Minibinder variants against a bacterial DUF4351 domain-containing protein

Target, a DUF4351 domain-containing protein from bacteria: MPYITSVERIARKEGFAQGFQEGRLEVATAFVLRLLPKRCGVLSPELLEQVQALSLEQLEDLCEALLDFADVQDLEDWLNQQ

Starting minibinder: MSPKEQMKEVIEEAKGMNLEELKKNFRRILNRLQELAEKVAEESGDLEKGKELLEEFFKALAEVFDEGDEAEEAAAQ

Predicted complex (target, then binder):
């Protein structure tokens, strides 16, 4: 078995966690950008900018919330509560 | 059972749900999948493997959502 020092294991684990968080963000963003227009129509550049500026946790919350959206007003209301 | 096999089972569970069931279970399923996907990435040493499994979940959700919209649009034509 390969030996890894305690410092290397900690740094490697932190790098994986950070890289995994970036992957989660990328996947959630793609999902949201695919589905929001289906419920909200073509999003204005301002709304797109607001959505893309969301934190990971907010974006994952949006993934859940958008399942209930009926129109763009629901997105605007949701964003205002953030 | 391995984290990858557990993820596949959770994804299949989600695929078997309708939209109302997905809404109700969304957070539970997402949290579980994120935990398992991180374990897959750690065990394989490859972040892309964990990411790909999460993409599989979201793709399945999007297909269910798209199929609902497409069926409704087709019926309206």
């Amino acid at each position: 078995m390969p030996y890894i020092t305690s410092v290397e294991r900690i740094a490697r684990k932190e790098g994986f966690a950070q890289g995994f968080q970036e992957g989660r963000l990328e996947v959630a963003t793609a999902f949201v950008l695919r589905l929001l227009p289906k419920r909200c129509g073509v999003l204005s550049p301002e709304l797109l900018e607001q959505v893309q500026a969301l934190s990971l946790e907010q974006l994952e919350d949006l993934c859940e919330a958008l399942l209930d959206f009926a129109d763009v007003q629901d997105l605007e209301d949701w964003l205002n509560q953030q | 059972m391995s984290p990858k096999e557990q993820m596949k089972e959770v994804i299949e569970e989600a695929k078997g749900m309708n939209l109302e069931e997905l809404k109700k279970n969304f957070r539970r399923i997402l949290n579980r999948l994120q935990e398992l996907a991180e374990k897959v990435a750690e065990e394989s040493g490859d972040l892309e493997k964990g990411k790909e499994l999460l993409e599989e979940f979201f793709k399945a959700l999007a297909e269910v959502f798209d199929e609902g919209d497409e069926a409704e649009e087709a019926a309206a034509q």

All structures and outcomes below were predicted by computer, and none was tested in an experiment.

1. R27Y was predicted to destabilize the complex. On the binder's second helix, R27 had formed salt bridges with target D61 and E64. The tyrosine lay against both and made hydrogen bonds to target D61 and the backbone of E60. It carried no charge, however, and these contacts were probably a poor exchange for salt bridges on such an acidic surface. The starting design remained the current lead.

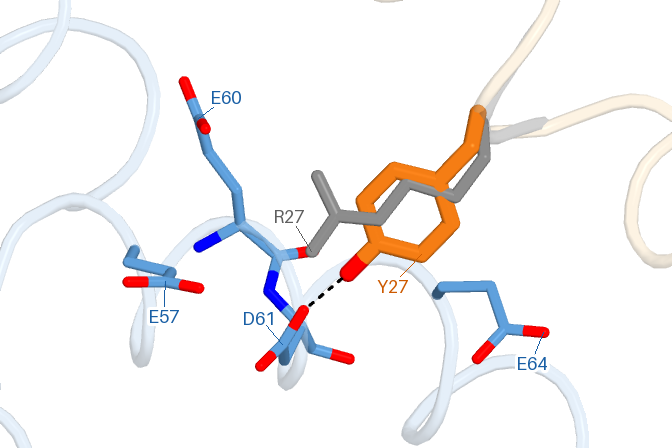
R27Y beside target E57, E60, D61 and E64, with the old side chain in gray, the new one in orange and target residues in blue. Only one of the repeated predictions is pictured each time, with dashes for its possible hydrogen bonds; the text goes by what most predictions agree on, which may be fewer bonds.

2. L19F/D69F was expected to give a much stronger binder. On the binder's third helix, D69 had only grazed target K38, whereas F69 settled against target L35, K38, R39, L66 and L67. Leucines and the long carbon stems of lysine and arginine can make a good nonpolar seat for an aromatic ring. Binder position 19, on the second helix, made only marginal contact with target R39 and L67 before and after. The contacts pointed to F69, although this trial alone could not divide the credit. Both replacements were carried forward in the current lead.

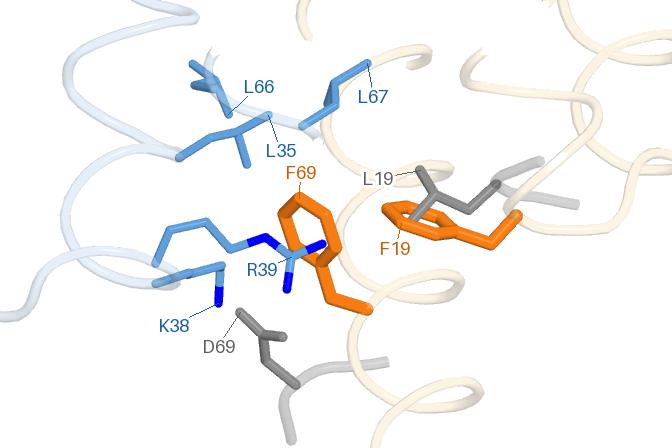
D69F and L19F near target L35, K38, R39, L66 and L67, with the old binder superimposed on the new pose.

3. L30M was predicted to be helpful. L30, on the binder's second helix, had scarcely reached target E60 and C63, while the methionine rested against E60. Its longer, more flexible side chain may have spanned the gap more easily. Elsewhere, binder E70 gained a salt bridge with target K38, and binder L61 lost contact with target F31. This variant became the current lead.

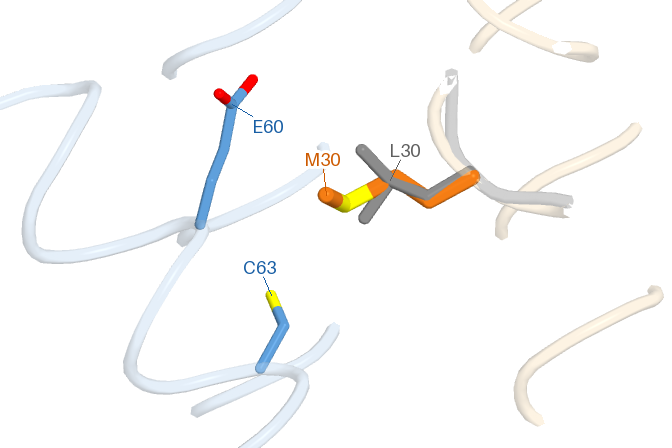
L30M next to target E60 and C63.

4. E55A was predicted to be harmless, with no clear benefit. On the binder's third helix, glutamate and alanine alike only brushed target V27, which suggested that the acidic side chain had contributed little to the interface. The current lead kept E55.

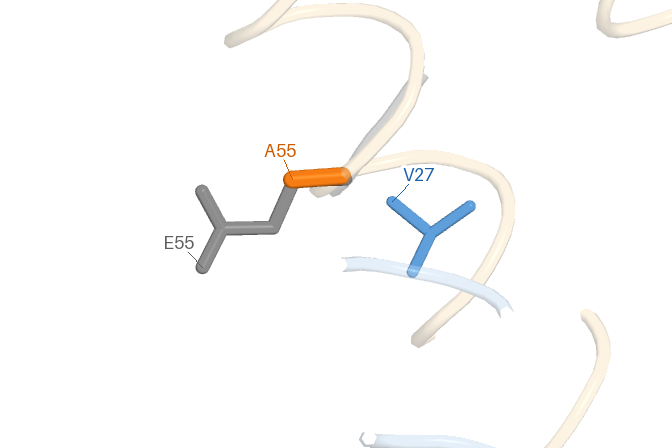
E55A and target V27.

5. With F69S, the design was expected to be a weaker binder. The small, polar serine gave up the ring's packing against target L35, K38, R39, L66 and L67 and kept only a slight touch on R39. Binder F65 also lost contact with target F31. Leaving this patch uncovered was the likely cost, and F69 was retained.

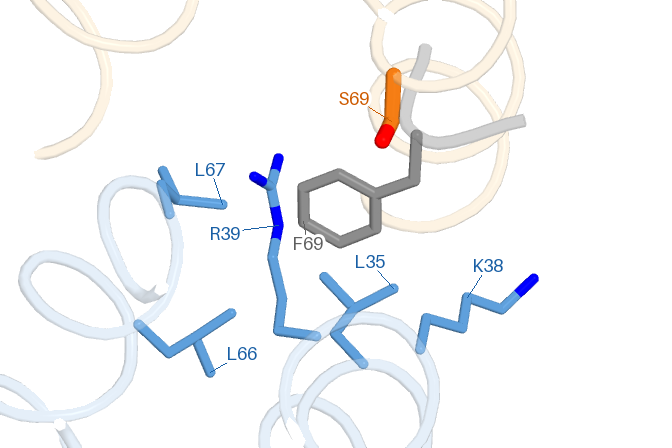
F69S with target L35, K38, R39, L66 and L67.

6. F69D, a return to the starting residue, was predicted to destabilize the complex severely. The aspartate formed a salt bridge with target R39, but the ring's packing vanished, as did the salt bridges from binder E70 and E72 to target K38 and R39. This single replacement supported F69 as a major source of the gain in trial 2. Despite its basic residues, the site appeared to favor nonpolar bulk over a complementary charge. The current lead stood.

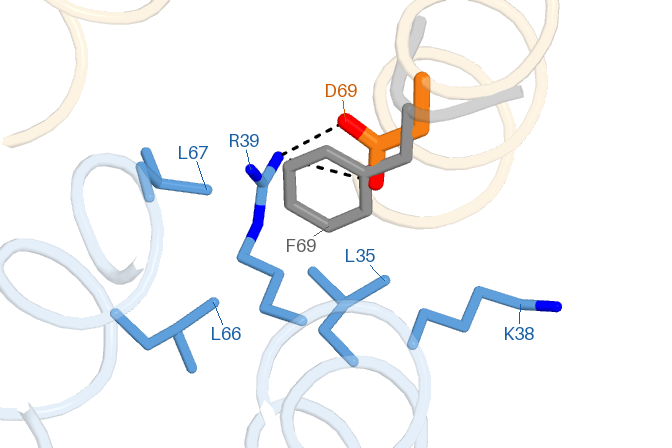
F69D facing target L35, K38, R39, L66 and L67.

7. A41W/E72Q was predicted to be very harmful. On the binder's second helix, A41 had made faint contact with target F16, and the tryptophan pressed against target F16, G19 and F20. It may have crowded binder L47, which lost its contact with target F20. On the third helix, the neutral Q72 gave up the salt bridge that E72 had made with target R39. Either replacement could have been responsible, and neither was kept.

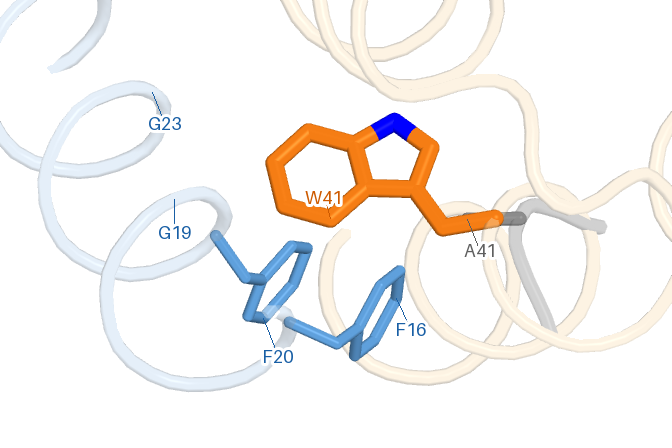
A41W beside target F16, G19, F20 and G23.

8. K51T left the predicted stability of the complex about the same. K51, on the binder's third helix, had rested on target G23. The threonine kept that contact and added one with target F20, while binder L54 lost its own contact with F20. The gain and loss may have offset each other. K51 stayed in the current lead.

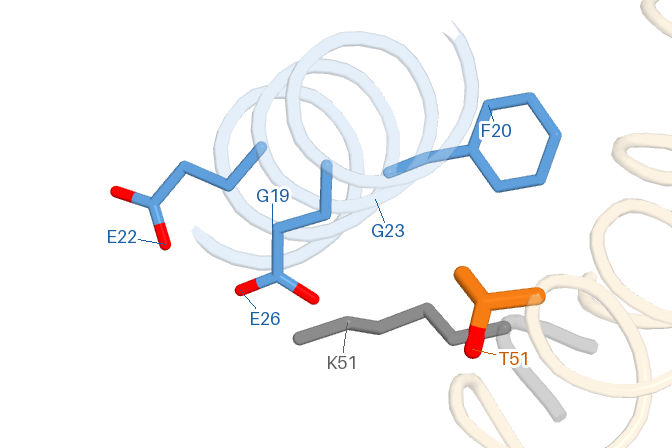
K51T near target G19, F20, E22, G23 and E26.

9. L47F was expected to make a weaker binder. From the binder's third helix, both side chains lay against target F16, G19 and F20, so the larger ring found no new partner. Binder K51 gained a salt bridge with target E26, and binder Q34 lost its packing against target R24. These contacts did not clearly explain the result, though a rigid ring may have fitted less well than leucine. The replacement was dropped.

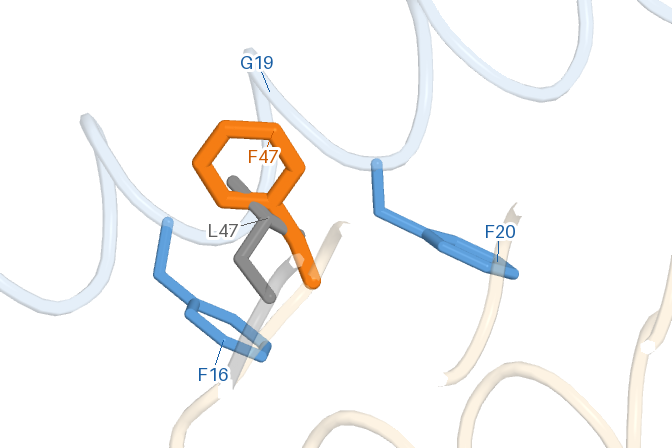
L47F with target F16, G19 and F20.

10. For E38P, the prediction was a greatly destabilized complex. Both glutamate and proline touched target F20, so the contacts offered no explanation. The likelier cause was the backbone: position 38 lay in the binder's second helix, and proline lacks the amide hydrogen needed for a helical hydrogen bond. The current lead kept E38.

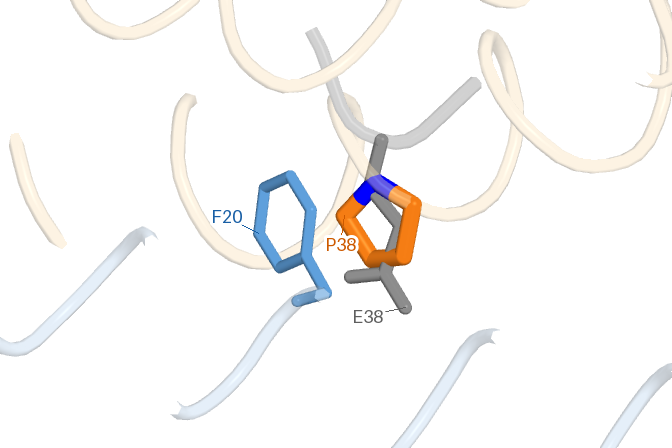
E38P and target F20.

11. F26G/F65I was predicted to be harmless overall, but no improvement. On the binder's second helix, F26 had covered target F31, C63, E64 and L67, and the glycine made no lasting contact. On the third helix, I65 kept the contacts of F65 with target F31 and L67 and added L35. Binder M30 also traded target E60 for F31 and C63, perhaps filling part of the vacancy. A loss at one position could have masked a gain at the other, so the trial did not show that F26 was dispensable. Neither replacement was carried forward.

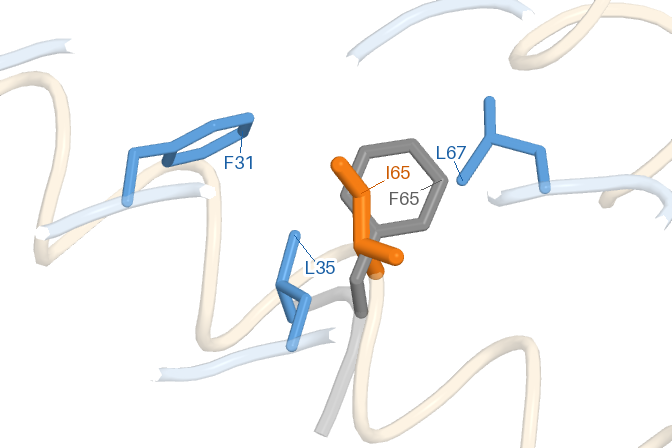
F65I among target F31, L35 and L67.

12. M30K/E55Y was predicted to be harmful. Binder K30 formed a salt bridge with target E60 in place of the methionine's packing, and binder Y55 leaned on target V27, which E55 had hardly reached. Meanwhile, binder F58 lost contact with target F31. The lost packing may have outweighed the new contacts, but the two replacements could not be judged separately. The current lead was unchanged.

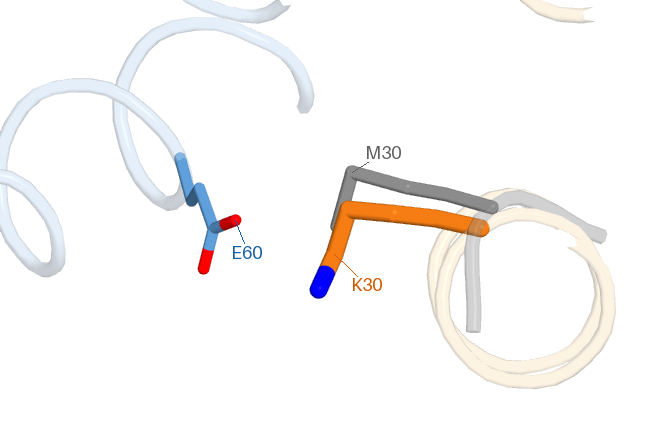
M30K next to target E60.

13. The E38R/F65K variant was expected to be a far weaker binder. Binder R38 lay against target F20 just as the glutamate had. Binder K65, in contrast, held no consistent contact where F65 had met target F31 and L67, and binder F69 lost target L35. Placing a charge opposite this nonpolar surface was a plausible cause, although a contribution from E38R could not be excluded. Both were discarded.

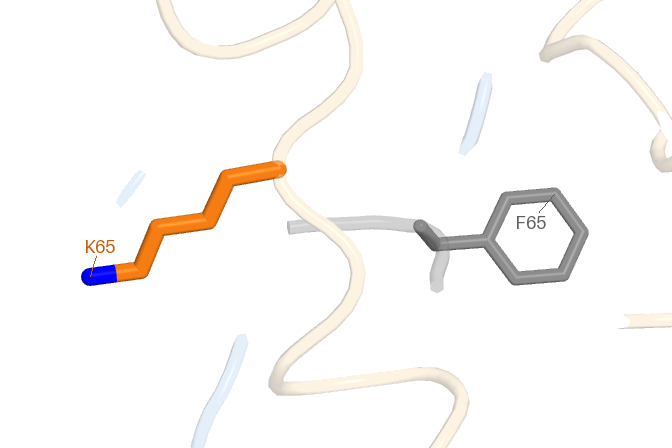
F65K, with the old binder superimposed on the new pose and no target residue near enough to be drawn.

14. F65V was predicted to stabilize the complex. The valine kept the contact with target L67 and exchanged target F31 for L35. On the neighboring helix, binder F19, K23 and M30 gained packing against target L67, D68 and C63, respectively, although binder E70 lost its salt bridge with target K38. A compact nonpolar residue may have let the surrounding side chains settle closer, a reading also consistent with isoleucine offsetting F26G in trial 11. This variant became the current lead.

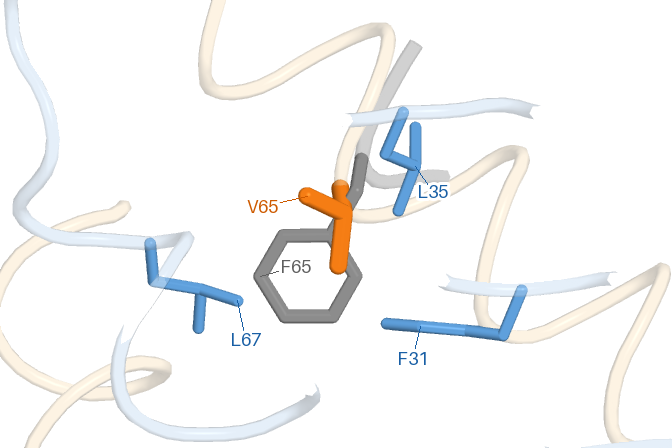
F65V among target F31, L35 and L67.

15. With E55L, binding was expected to be about as strong as in the current lead. The leucine made fuller contact with target V27 than the glutamate had, and binder A62 picked up target L35. As with alanine, the side chain here seemed to matter little, perhaps because it lay at the rim of the interface. E55 was retained.

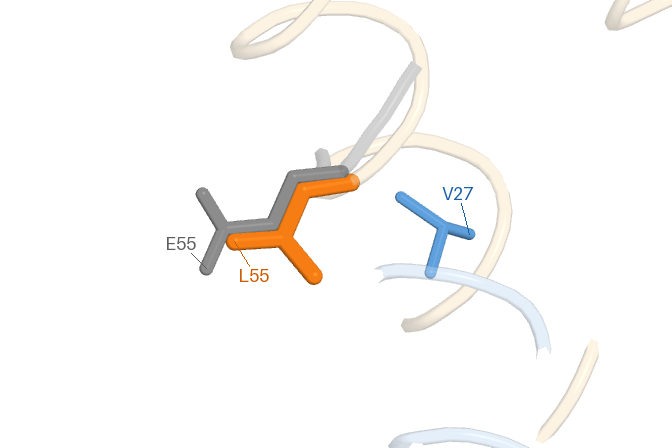
E55L and target V27.

16. L47M was predicted to be neutral. Like leucine, methionine covered target F16, G19 and F20. Binder A41 and K51 gained contact with target F20, while binder D66 lost its salt bridge with target R34. Together with trial 9, this suggested that the site accepted an aliphatic chain more readily than a ring. The current lead kept L47.

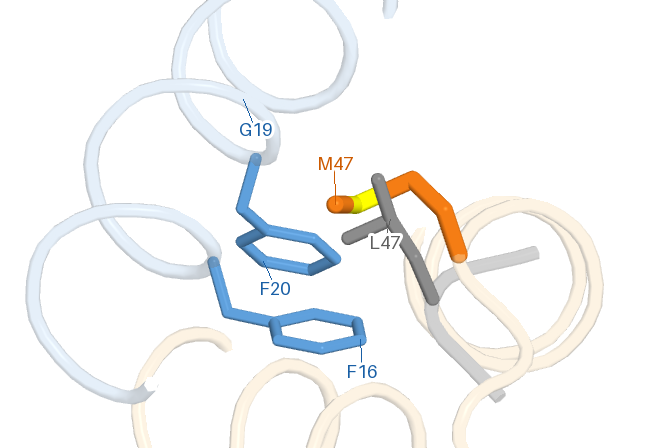
L47M with target F16, G19 and F20.

17. E55K/D66E was predicted neither to stabilize nor to destabilize the complex appreciably. Binder K55 only skimmed target E26 and V27 and formed no salt bridge. Further along the third helix, E66 preserved the salt bridges of D66 with target R34 and K38 and added a contact with target L35. The unchanged charge pairing probably accounted for the similar outcome. Neither replacement was adopted.

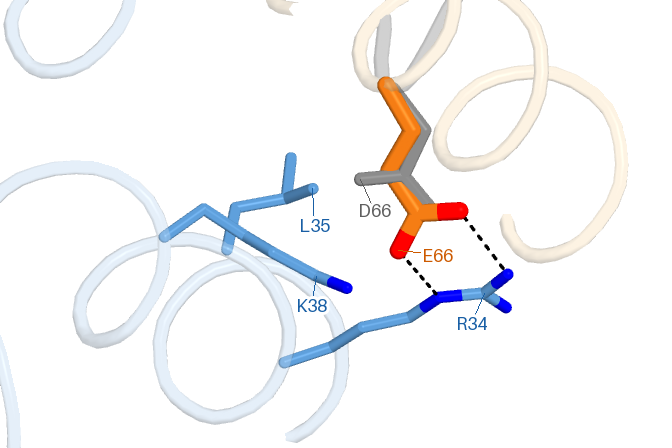
D66E beside target R34, L35 and K38.

The best design overall came from trial 14 and carried L19F/L30M/F65V/D69F. It was expected to be a much stronger binder than the starting design, and its interface was modelled with confidence.

Final sequence: MSPKEQMKEVIEEAKGMNFEELKKNFRRIMNRLQELAEKVAEESGDLEKGKELLEEFFKALAEVVDEGFEAEEAAAQ

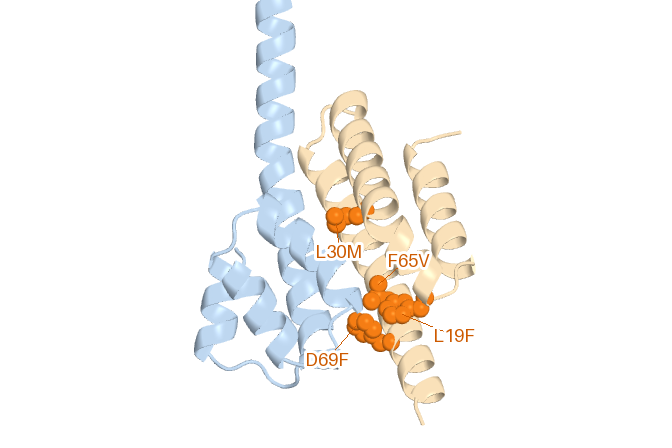
The whole final complex, with the target in pale blue, the binder in pale orange and the side chains that differ from the start as orange spheres.

Against this target, the predictions favored two binder helices presenting a nonpolar face flanked by complementary charges. The clearest preference was for phenylalanine at binder position 69, against target L35, K38, R39, L66 and L67. A compact valine was favored at binder position 65, methionine at 30 against target E60 and C63, and leucine or methionine at 47 against target F16, G19 and F20. Binder F26, L54, F58 and L61 completed the face around target F20, V27 and F31, although none was varied alone.

Among the charged positions, the predictions favored binder R27 opposite target D61 and E64, and accepted either acidic residue at 66 opposite target R34 and K38. Binder E72 and E73 paired with target R39, while binder positions 51 and 55 tolerated the single replacements tried. The predictions argued against a small polar or acidic residue at binder position 69, an aromatic ring at 27 or 47, and proline within the helix at 38. Tryptophan at 41, lysine at 30 or 65, and loss of the charge at 72 were also suspect, but appeared only in paired replacements.